# Mutating a minibinder against phosphoribosylglycinamide formyltransferase

The target is bacterial phosphoribosylglycinamide formyltransferase: MNPGTRRGAWTEEAVAHVLDQLAQRRIETICLAGFMRVLPAAVVRAFPSRILNIHPSLLPSFPGLHAPRQALRAGAKVSGCTVHFVDEGVDTGPMLLQAAVPVLPDDDEDRLAARVLEQEHRLFPRVLRWFAAGRLELDGARALLDGRPLDGWPETLPAA

The starting binder is: MSKVSIANGPYAFDESKDVSGISLEYEGKYFIIAVDGPEEDLSFDYDTLSVKNKNKPIIKFKED

Predicted starting complex, target first:
């Protein structure tokens, strides 16, 4: 089976192999960036609250593939990016941090994506430092940083 | 300098090379950056402290 055509068609042997490789290397956290596939459910379940993704939209808007294109086609005036935990859904896990960018009148997909990417490069390393330091927690779907809600816009959040 | 370094990789997860990873040690923790595509497109740039795919940075470990 070609995994590129059906994401949930991973063989049991392939899934077991990936899990074994992750364990051999003592991997504690999986980070997805520019990742267009759905992880097998067994991998997601083996890493509860330990899989991070950055998605180029202000989730829950424009989930799935080609988020900057979706935003342009919808006529959005503001877009951005979201760092979130990955659950078994598509872009549905608890959100950690978001950054907004304007959608400009003459934007095409590449220009919007590049503007979003600048914010991704600011957000993702910040979340990774918090995660590595054990400072992140979940209260249901709400993210906590050092026991306090992580609710603000990026300019109002504590420094990393 | 930041405390990020390659722990293992790049390597492919399957025979089709549809998914690859590079394992890093960051702040005493081991994690993998997983991407679409073959391992030869994935690299780590110590000058910019970034993971690159097809020579474009996808994750940076320090803010600009």
């Amino acid at each position: 089976m070609n995994p590129g055509t059906r994401r949930g068609a991973w063989t049991e042997e392939a899934v077991a192999h990936v899990l074994d490789q992750l364990a051999q290397r003592r991997i504690e956290t999986i980070c997805l960036a520019g990742f267009m596939r759905v992880l097998p459910a067994a991998v997601v379940r083996a890493f509860p609250s330990r899989i991070l993704n950055i998605h180029p939209s202000l989730l829950p808007s424009f989930p799935g593939l080609h988020a900057p294109r979706q935003a342009l086609r919808a006529g959005a005036k503001v877009s951005g990016c979201t760092v979130h935990f990955v659950d078994e859904g598509v872009d549905t896990g608890p959100m950690l941090l978001q950054a907004a960018v304007p959608v400009l009148p003459d934007d095409d997909e590449d220009r919007l994506a590049a503007r979003v990417l600048e914010q991704e490069h600011r957000l993702f390393p910040r979340v990774l430092r918090w995660f590595a330091a054990g400072r992140l927690e979940l209260d249901g779907a709400r993210a906590l940083l050092d026991g306090r809600p992580l609710d603000g816009w990026p300019e109002t959040l504590p420094a990393a | 300098m930041s405390k990020v370094s390659i722990a293992n990789g790049p390597y492919a997860f399957d025979e089709s090379k549809d998914v690859s990873g590079i394992s890093l040690e960051y702040e005493g923790k081991y994690f993998i950056i997983a991407v679409d595509g073959p391992e030869e497109d994935l690299s780590f740039d110590y000058d910019t402290l970034s993971v690159k795919n097809k020579n474009k940075p996808i994750i940076k470990f320090k803010e600009d």

All structures and binding effects described here are computed, not measured.

## p.Glu27Arg and p.Lys29Asp

If these binder mutations go ahead, the starting sequence, our working design, is predicted to remain by far the better binder. Arg27 loses the contact glutamate made with target Ala132. Asp29 puts negative charge beside target Glu28, where lysine used to pack, and repulsion may explain why the pose shifts.

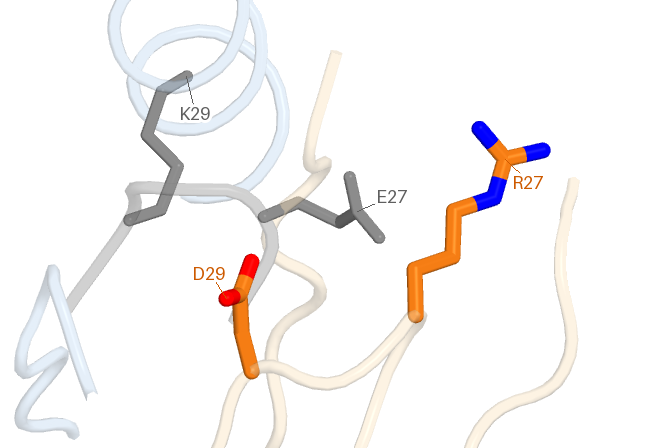
Binder p.Lys29Asp and p.Glu27Arg, with the old binder (gray side chains) laid onto the new pose (orange) and no target residue near enough to appear in blue. Only one of the repeated predictions is pictured each time, with dashes for its possible hydrogen bonds; the description keeps to bonds found in a majority of the models.

## p.Lys29Ile, p.Tyr30Arg, p.Ile32Val and p.Ala34Ile

Set against the working design, this combination is predicted to bind more strongly, so it takes over. All four mutations lie in the binder's third strand, which pairs with a target strand through backbone hydrogen bonds. Ile29 adds target Phe131 to its contacts, and Ile34 adds Ile30 and Leu32. Arg30 and Val32 preserve the pairing but give up, respectively, a hydrogen bond to target Arg26 and contact with Leu22. Broader hydrophobic packing plausibly helps, though no mutation can be credited alone.

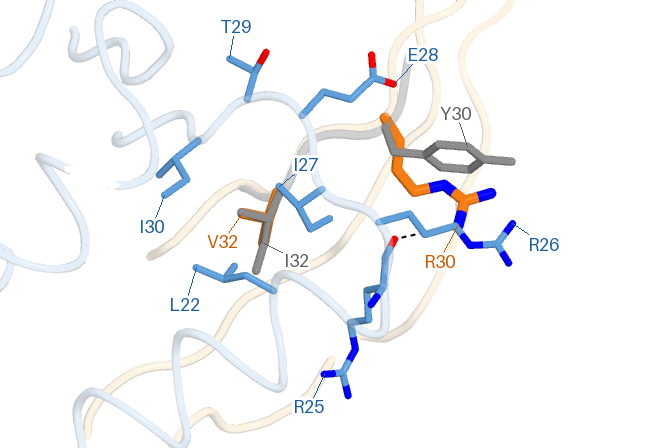
Binder p.Tyr30Arg and p.Ile32Val with target Leu22 and Arg25 through Ile30.

## p.Val32Pro and p.Glu63Leu

Predicted affinity after these mutations is greatly reduced, and they are dropped. Proline has no amide hydrogen to donate, and binder position 32 loses its backbone bond to target Thr29. Near the binder's end, Leu63 trades a salt bridge with target Arg129 for packing on His121 and Arg122.

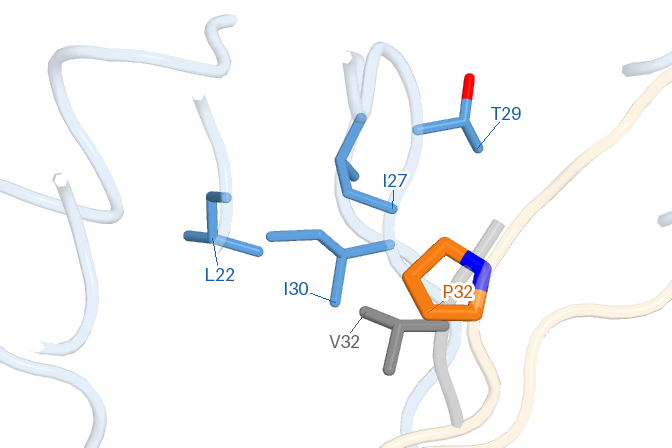
Binder p.Val32Pro with target Leu22, Ile27, Thr29 and Ile30.

## p.Val19Phe, p.Ile34Thr, p.Asp36Glu and p.Ile58Leu

With these mutations, the binder likely ranks below the working design in predicted binding. Polar Thr34 gains a backbone bond to target Ala33 but stops packing on Ile30, Leu32 and Phe35. Glu36 retains its charge yet loses the salt bridge to target Arg37. Phe19 moves from Arg37 toward target Trp10 and Val18, and Leu58 adds a backbone bond to target His121, apparently without compensating.

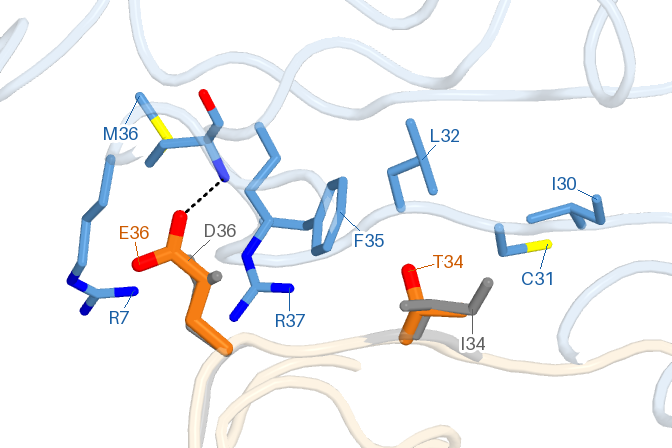
Binder p.Asp36Glu and p.Ile34Thr with target Ile30, Leu32, Phe35 and Arg37.

## p.Glu27Asp, p.Asp36Val, p.Ile58Phe and p.Ile59Val

If these mutations are made, the working design is expected to stay the better binder. Val36 still packs locally but loses both the salt bridge to target Arg37 and the hydrogen bond to Met36's backbone. The shorter Asp27 and Val59 lose target Arg129 and Ala33, respectively, while Phe58 keeps isoleucine's contact.

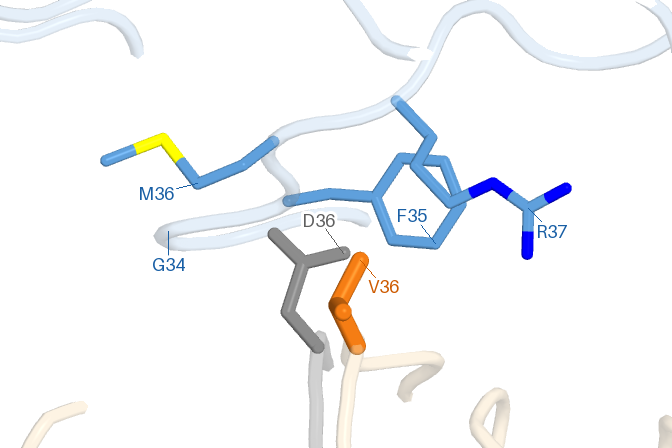
Binder p.Asp36Val with target Gly34, Phe35, Met36 and Arg37.

## p.Phe13Ser and p.Ile29Leu

Compared with the working design, this pair is weaker in predicted binding. Small, polar Ser13 abandons the target helix at Val18, Gln21 and Leu22, and binder Asn8 and Tyr11 also leave target Arg25. Leu29 keeps isoleucine's contacts and adds target Thr29, making serine the likelier cause.

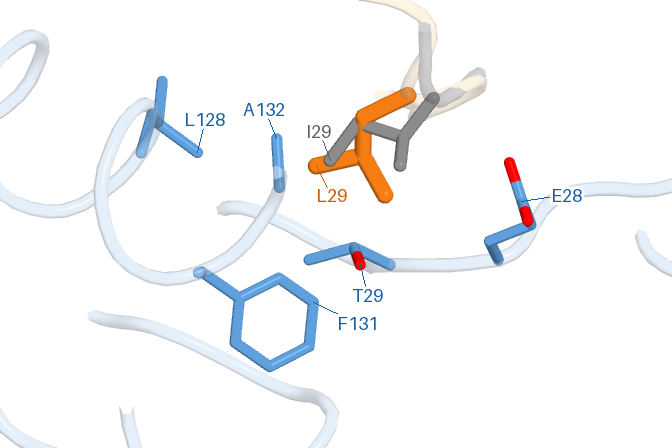
Binder p.Ile29Leu with target Glu28, Thr29, Phe131 and Ala132.

## p.Tyr11Leu, p.Asp14Ser, p.Val19Leu and p.Asp36Ala

Modelled affinity after these mutations is reduced, so the working design stays. Ala36, stripped of the carboxylate, loses its polar bonds and only grazes target Phe35. Leu19 exchanges target Arg37 for Trp10, Leu11 adds target Gln21, and binder position 14 makes no lasting contact either way. Removing Asp36 is the most evident cost.

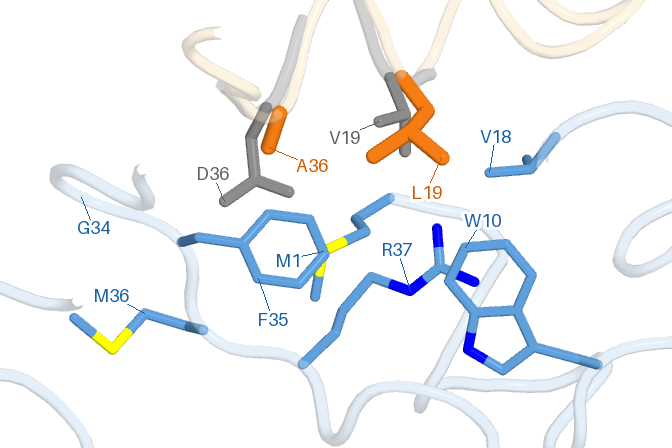
Binder p.Val19Leu and p.Asp36Ala with target Trp10, Phe35, Met36 and Arg37.

## p.Ile34His and p.Phe61Ala

With this pair, the binder is predicted to rank far below the working design. No reliable pose emerges, so the new contacts are unknown. Binder Ile34 had packed against target Ile30, Leu32 and Phe35, and binder Phe61 against Leu128. Polar histidine and tiny alanine may suit these greasy surfaces poorly.

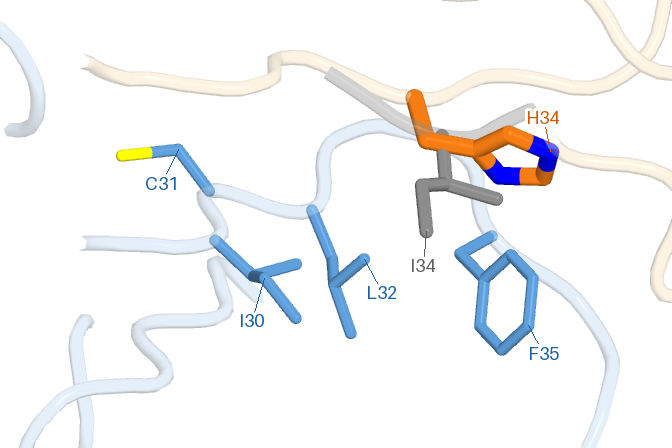
Binder p.Ile34His with target Ile30, Cys31, Leu32 and Phe35.

## p.Phe13Leu and p.Phe31Ile

With these mutations in place, the working design is predicted to be outperformed, and both are carried forward. Leu13 keeps only target Gln21 of phenylalanine's helix contacts. Ile31 keeps target Cys31 but releases Thr29 and Leu128, while binder Ile33 regains Cys31. The contacts do not explain the gain, although branched isoleucine generally suits strands.

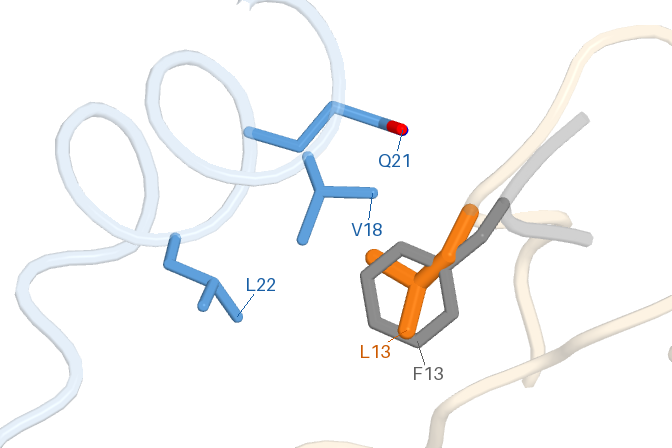
Binder p.Phe13Leu with target Val18, Gln21 and Leu22.

## p.Asp18Glu and p.Val19Ile

Against the new working design, this pair is predicted to be about equivalent, and it is not kept. The longer Glu18 preserves the salt bridge to target Arg37 and also reaches Arg7, while Ile19 loses target Phe35. These changes may cancel, or each may matter little.

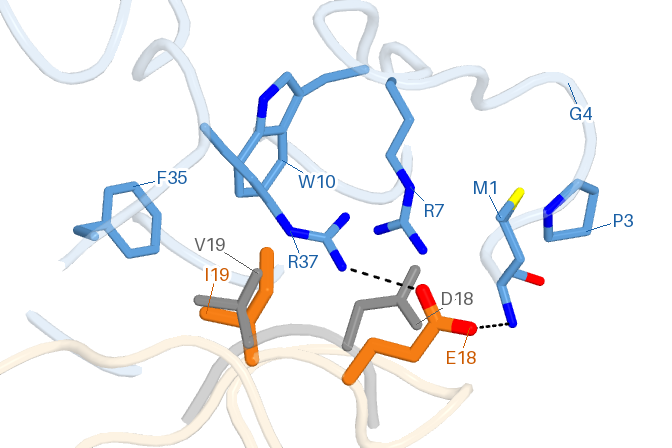
Binder p.Val19Ile and p.Asp18Glu with target Arg7, Trp10, Phe35 and Arg37.

## p.Tyr11Phe and p.Asp18Glu

Computed affinity after these mutations is essentially unchanged, and the working design stands. Phe11 packs on target Arg25 as tyrosine did, suggesting the hydroxyl is dispensable. Glu18 again bridges to target Arg37, so either acid seems to serve in this binder loop.

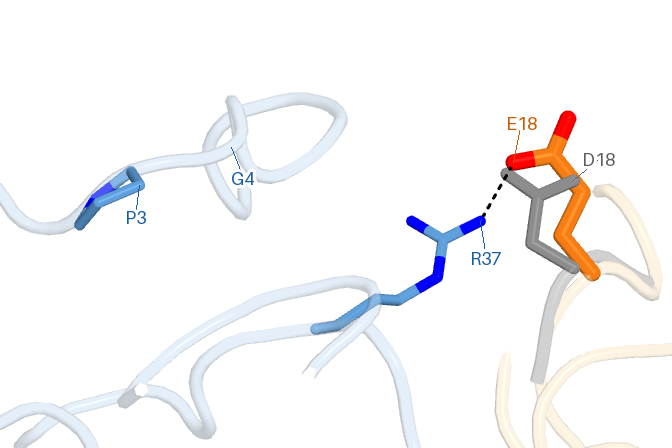
Binder p.Asp18Glu with target Pro3, Gly4 and Arg37.

## p.Leu13Gln and p.Arg30Glu

With these mutations, the binder is expected to rank far below the working design. Gln13 leaves target Gln21 for Thr11. Glu30 keeps the strand pairing and removes a like-charge encounter with target Arg26, but loses the hydrogen bond to Arg25's backbone. Binder Asn8, Tyr11 and Ala12 also let go of the target helix, a loosening that may outweigh any electrostatic relief.

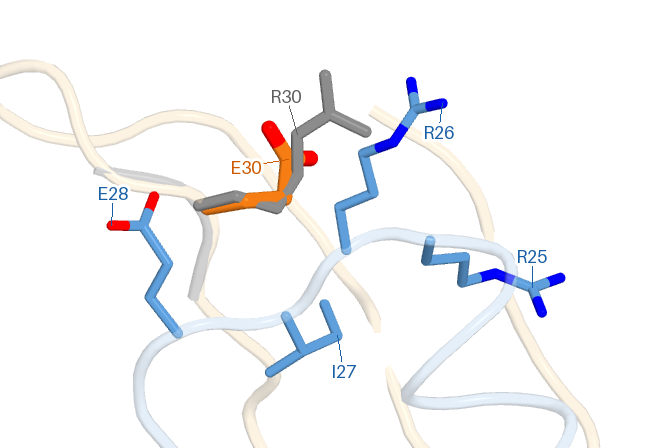
Binder p.Arg30Glu with target Arg25, Arg26, Ile27 and Glu28.

## p.Asn8Thr and p.Tyr26Phe

If this pair goes ahead, the working design is predicted to be roughly matched, so it remains in place. Thr8 only brushes target Arg25, where asparagine packed. Phe26 loses target Ala132 but holds Leu128 and Arg129, suggesting that the ring matters more than the hydroxyl.

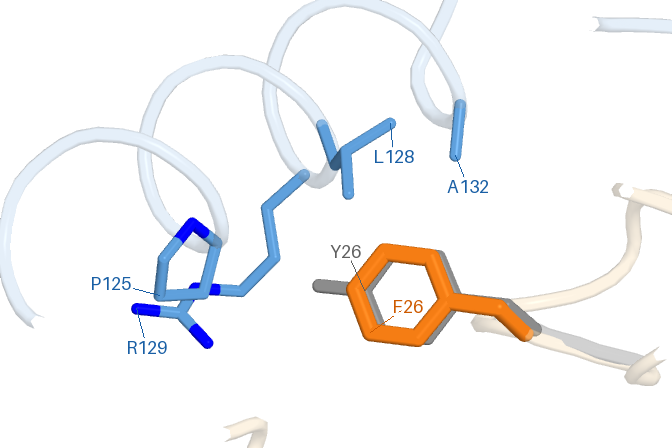
Binder p.Tyr26Phe with target Pro125, Leu128, Arg129 and Ala132.

## p.Val32Leu, p.Leu49Asn, p.Ile59Phe and p.Lys60Asn

Relative to the working design, this set is predicted to bind more weakly. Leu32 maintains the strand pairing but loses target Ile30. Phe59 swaps target Ala33 for Cys31 and Leu128, while binder Ile31 loses Cys31, perhaps through crowding. Asn60 still touches target His121. Binder position 49 has no stable target contact, though a polar residue there could affect folding.

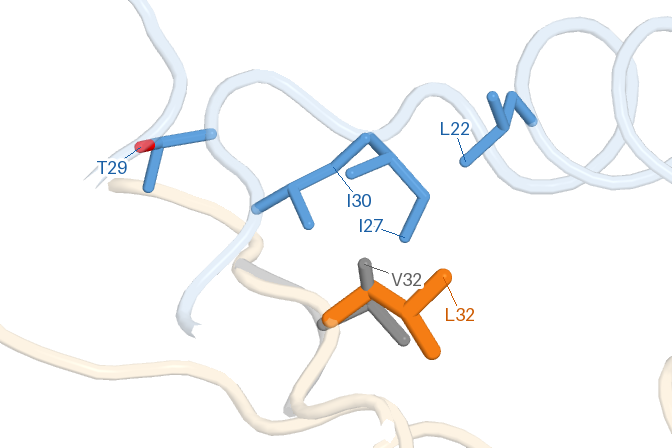
Binder p.Val32Leu with target Leu22, Ile27, Thr29 and Ile30.

## p.Asn8Phe, p.Asp14Trp, p.Arg30Asp and p.Asp36Pro

Predicted affinity after these mutations falls sharply, and none is retained. Both ends of the binder's pairing strand suffer: Asp30 loses target Arg25, Arg26 and the backbone bond to Thr29, while Pro36 loses Met36 and Arg37. Phe8 leaves target Arg25, and Trp14's new packing on target Val18 appears insufficient to compensate.

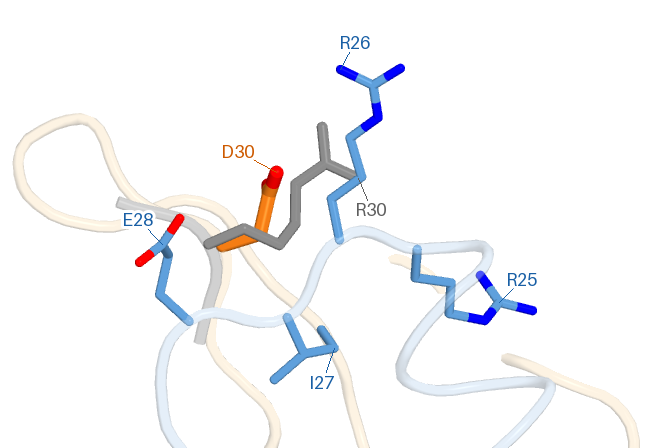
Binder p.Arg30Asp with target Arg25, Arg26, Ile27 and Glu28.

## p.Tyr26Asp and p.Phe61Trp

With this pair, predicted binding falls far below that of the working design. Asp26 gives up tyrosine's packing on target Leu128 and scarcely reaches Arg129 or Ala132, despite the arginine's opposite charge. Trp61 adds target Pro125 and a backbone bond to Arg129. The missing ring at binder position 26 is the more apparent cost, though tryptophan's bulk could contribute.

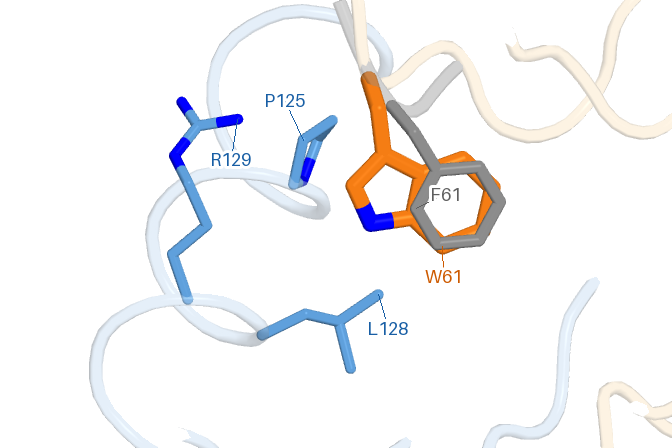
Binder p.Phe61Trp with target Pro125, Leu128 and Arg129.

## p.Val32Tyr and p.Lys60His

If these mutations are adopted, the working design is expected to remain the better binder. His60 gains a hydrogen bond to target His121. Tyr32 reaches target Leu22 but, like leucine earlier, loses Ile30. Binder residues 11 to 13 also lose their helix contacts, possibly displaced by the large ring.

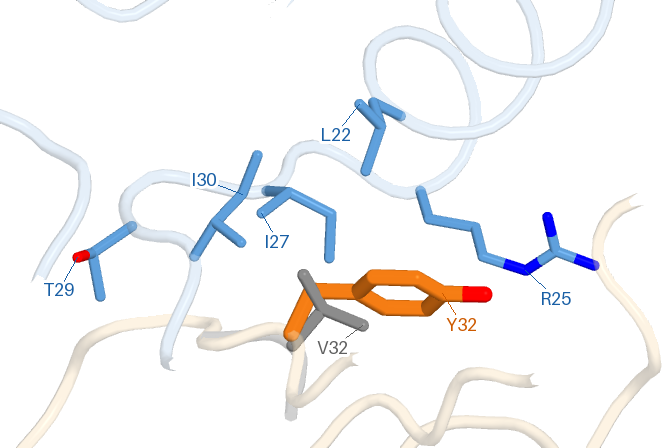
Binder p.Val32Tyr with target Leu22, Arg25, Ile27 and Ile30.

## p.Tyr11Arg and p.Ile34Val

Beside the working design, this pair is weaker in modelled binding and is set aside. Arg11 replaces ring packing on target Arg25 with a potentially repulsive positive charge. Val34, one carbon shorter than isoleucine, holds target Leu32 and Phe35 but loses Ile30. Either change could be responsible.

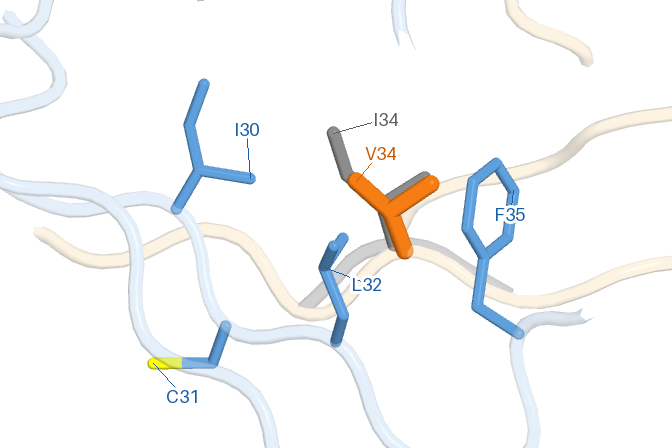
Binder p.Ile34Val with target Ile30, Cys31, Leu32 and Phe35.

## What the target wants from a binder

The best design carries p.Phe13Leu, p.Lys29Ile, p.Tyr30Arg, p.Phe31Ile, p.Ile32Val and p.Ala34Ile. It has a confidently modelled interface and is predicted to bind far better than the start.

Its sequence is: MSKVSIANGPYALDESKDVSGISLEYEGIRIVIIVDGPEEDLSFDYDTLSVKNKNKPIIKFKED

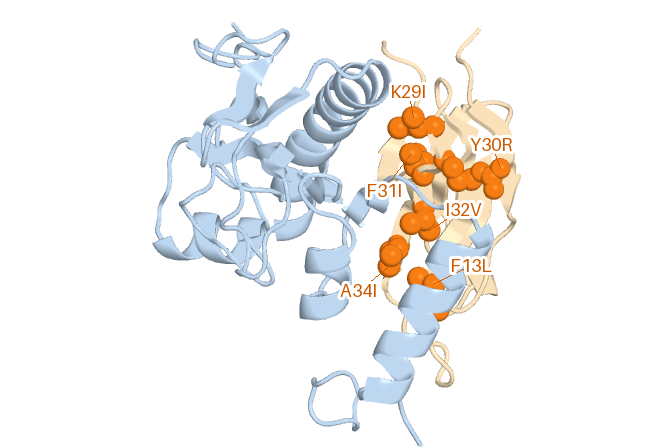
The final complex, with the target pale blue, the binder pale orange and side chains that differ from the start as orange spheres.

Because mutations came in groups, individual preferences are inferences. The predictions favor a binder strand paired with target Glu28 through Cys31, carrying branched hydrophobic side chains: isoleucine at 29 and 31, valine at 32 and isoleucine at 34. They favor Arg30 reaching the backbone of target Arg25, and Asp36 bonding to target Met36 and Arg37, with either acid at binder position 18 also meeting Arg37.

On the flanks, they favor aromatic rings at binder positions 11 and 26, against target Arg25 and Leu128, and leucine at 13 against target Gln21. Binder Ile59 and Phe61 supply further packing on target Phe124 and Leu128.

They disfavor proline in the binder's pairing strand, acids at 26, 29 or 30, arginine at 11, polar residues at 13 or 34, leucine or tyrosine at 32, and replacing Asp36.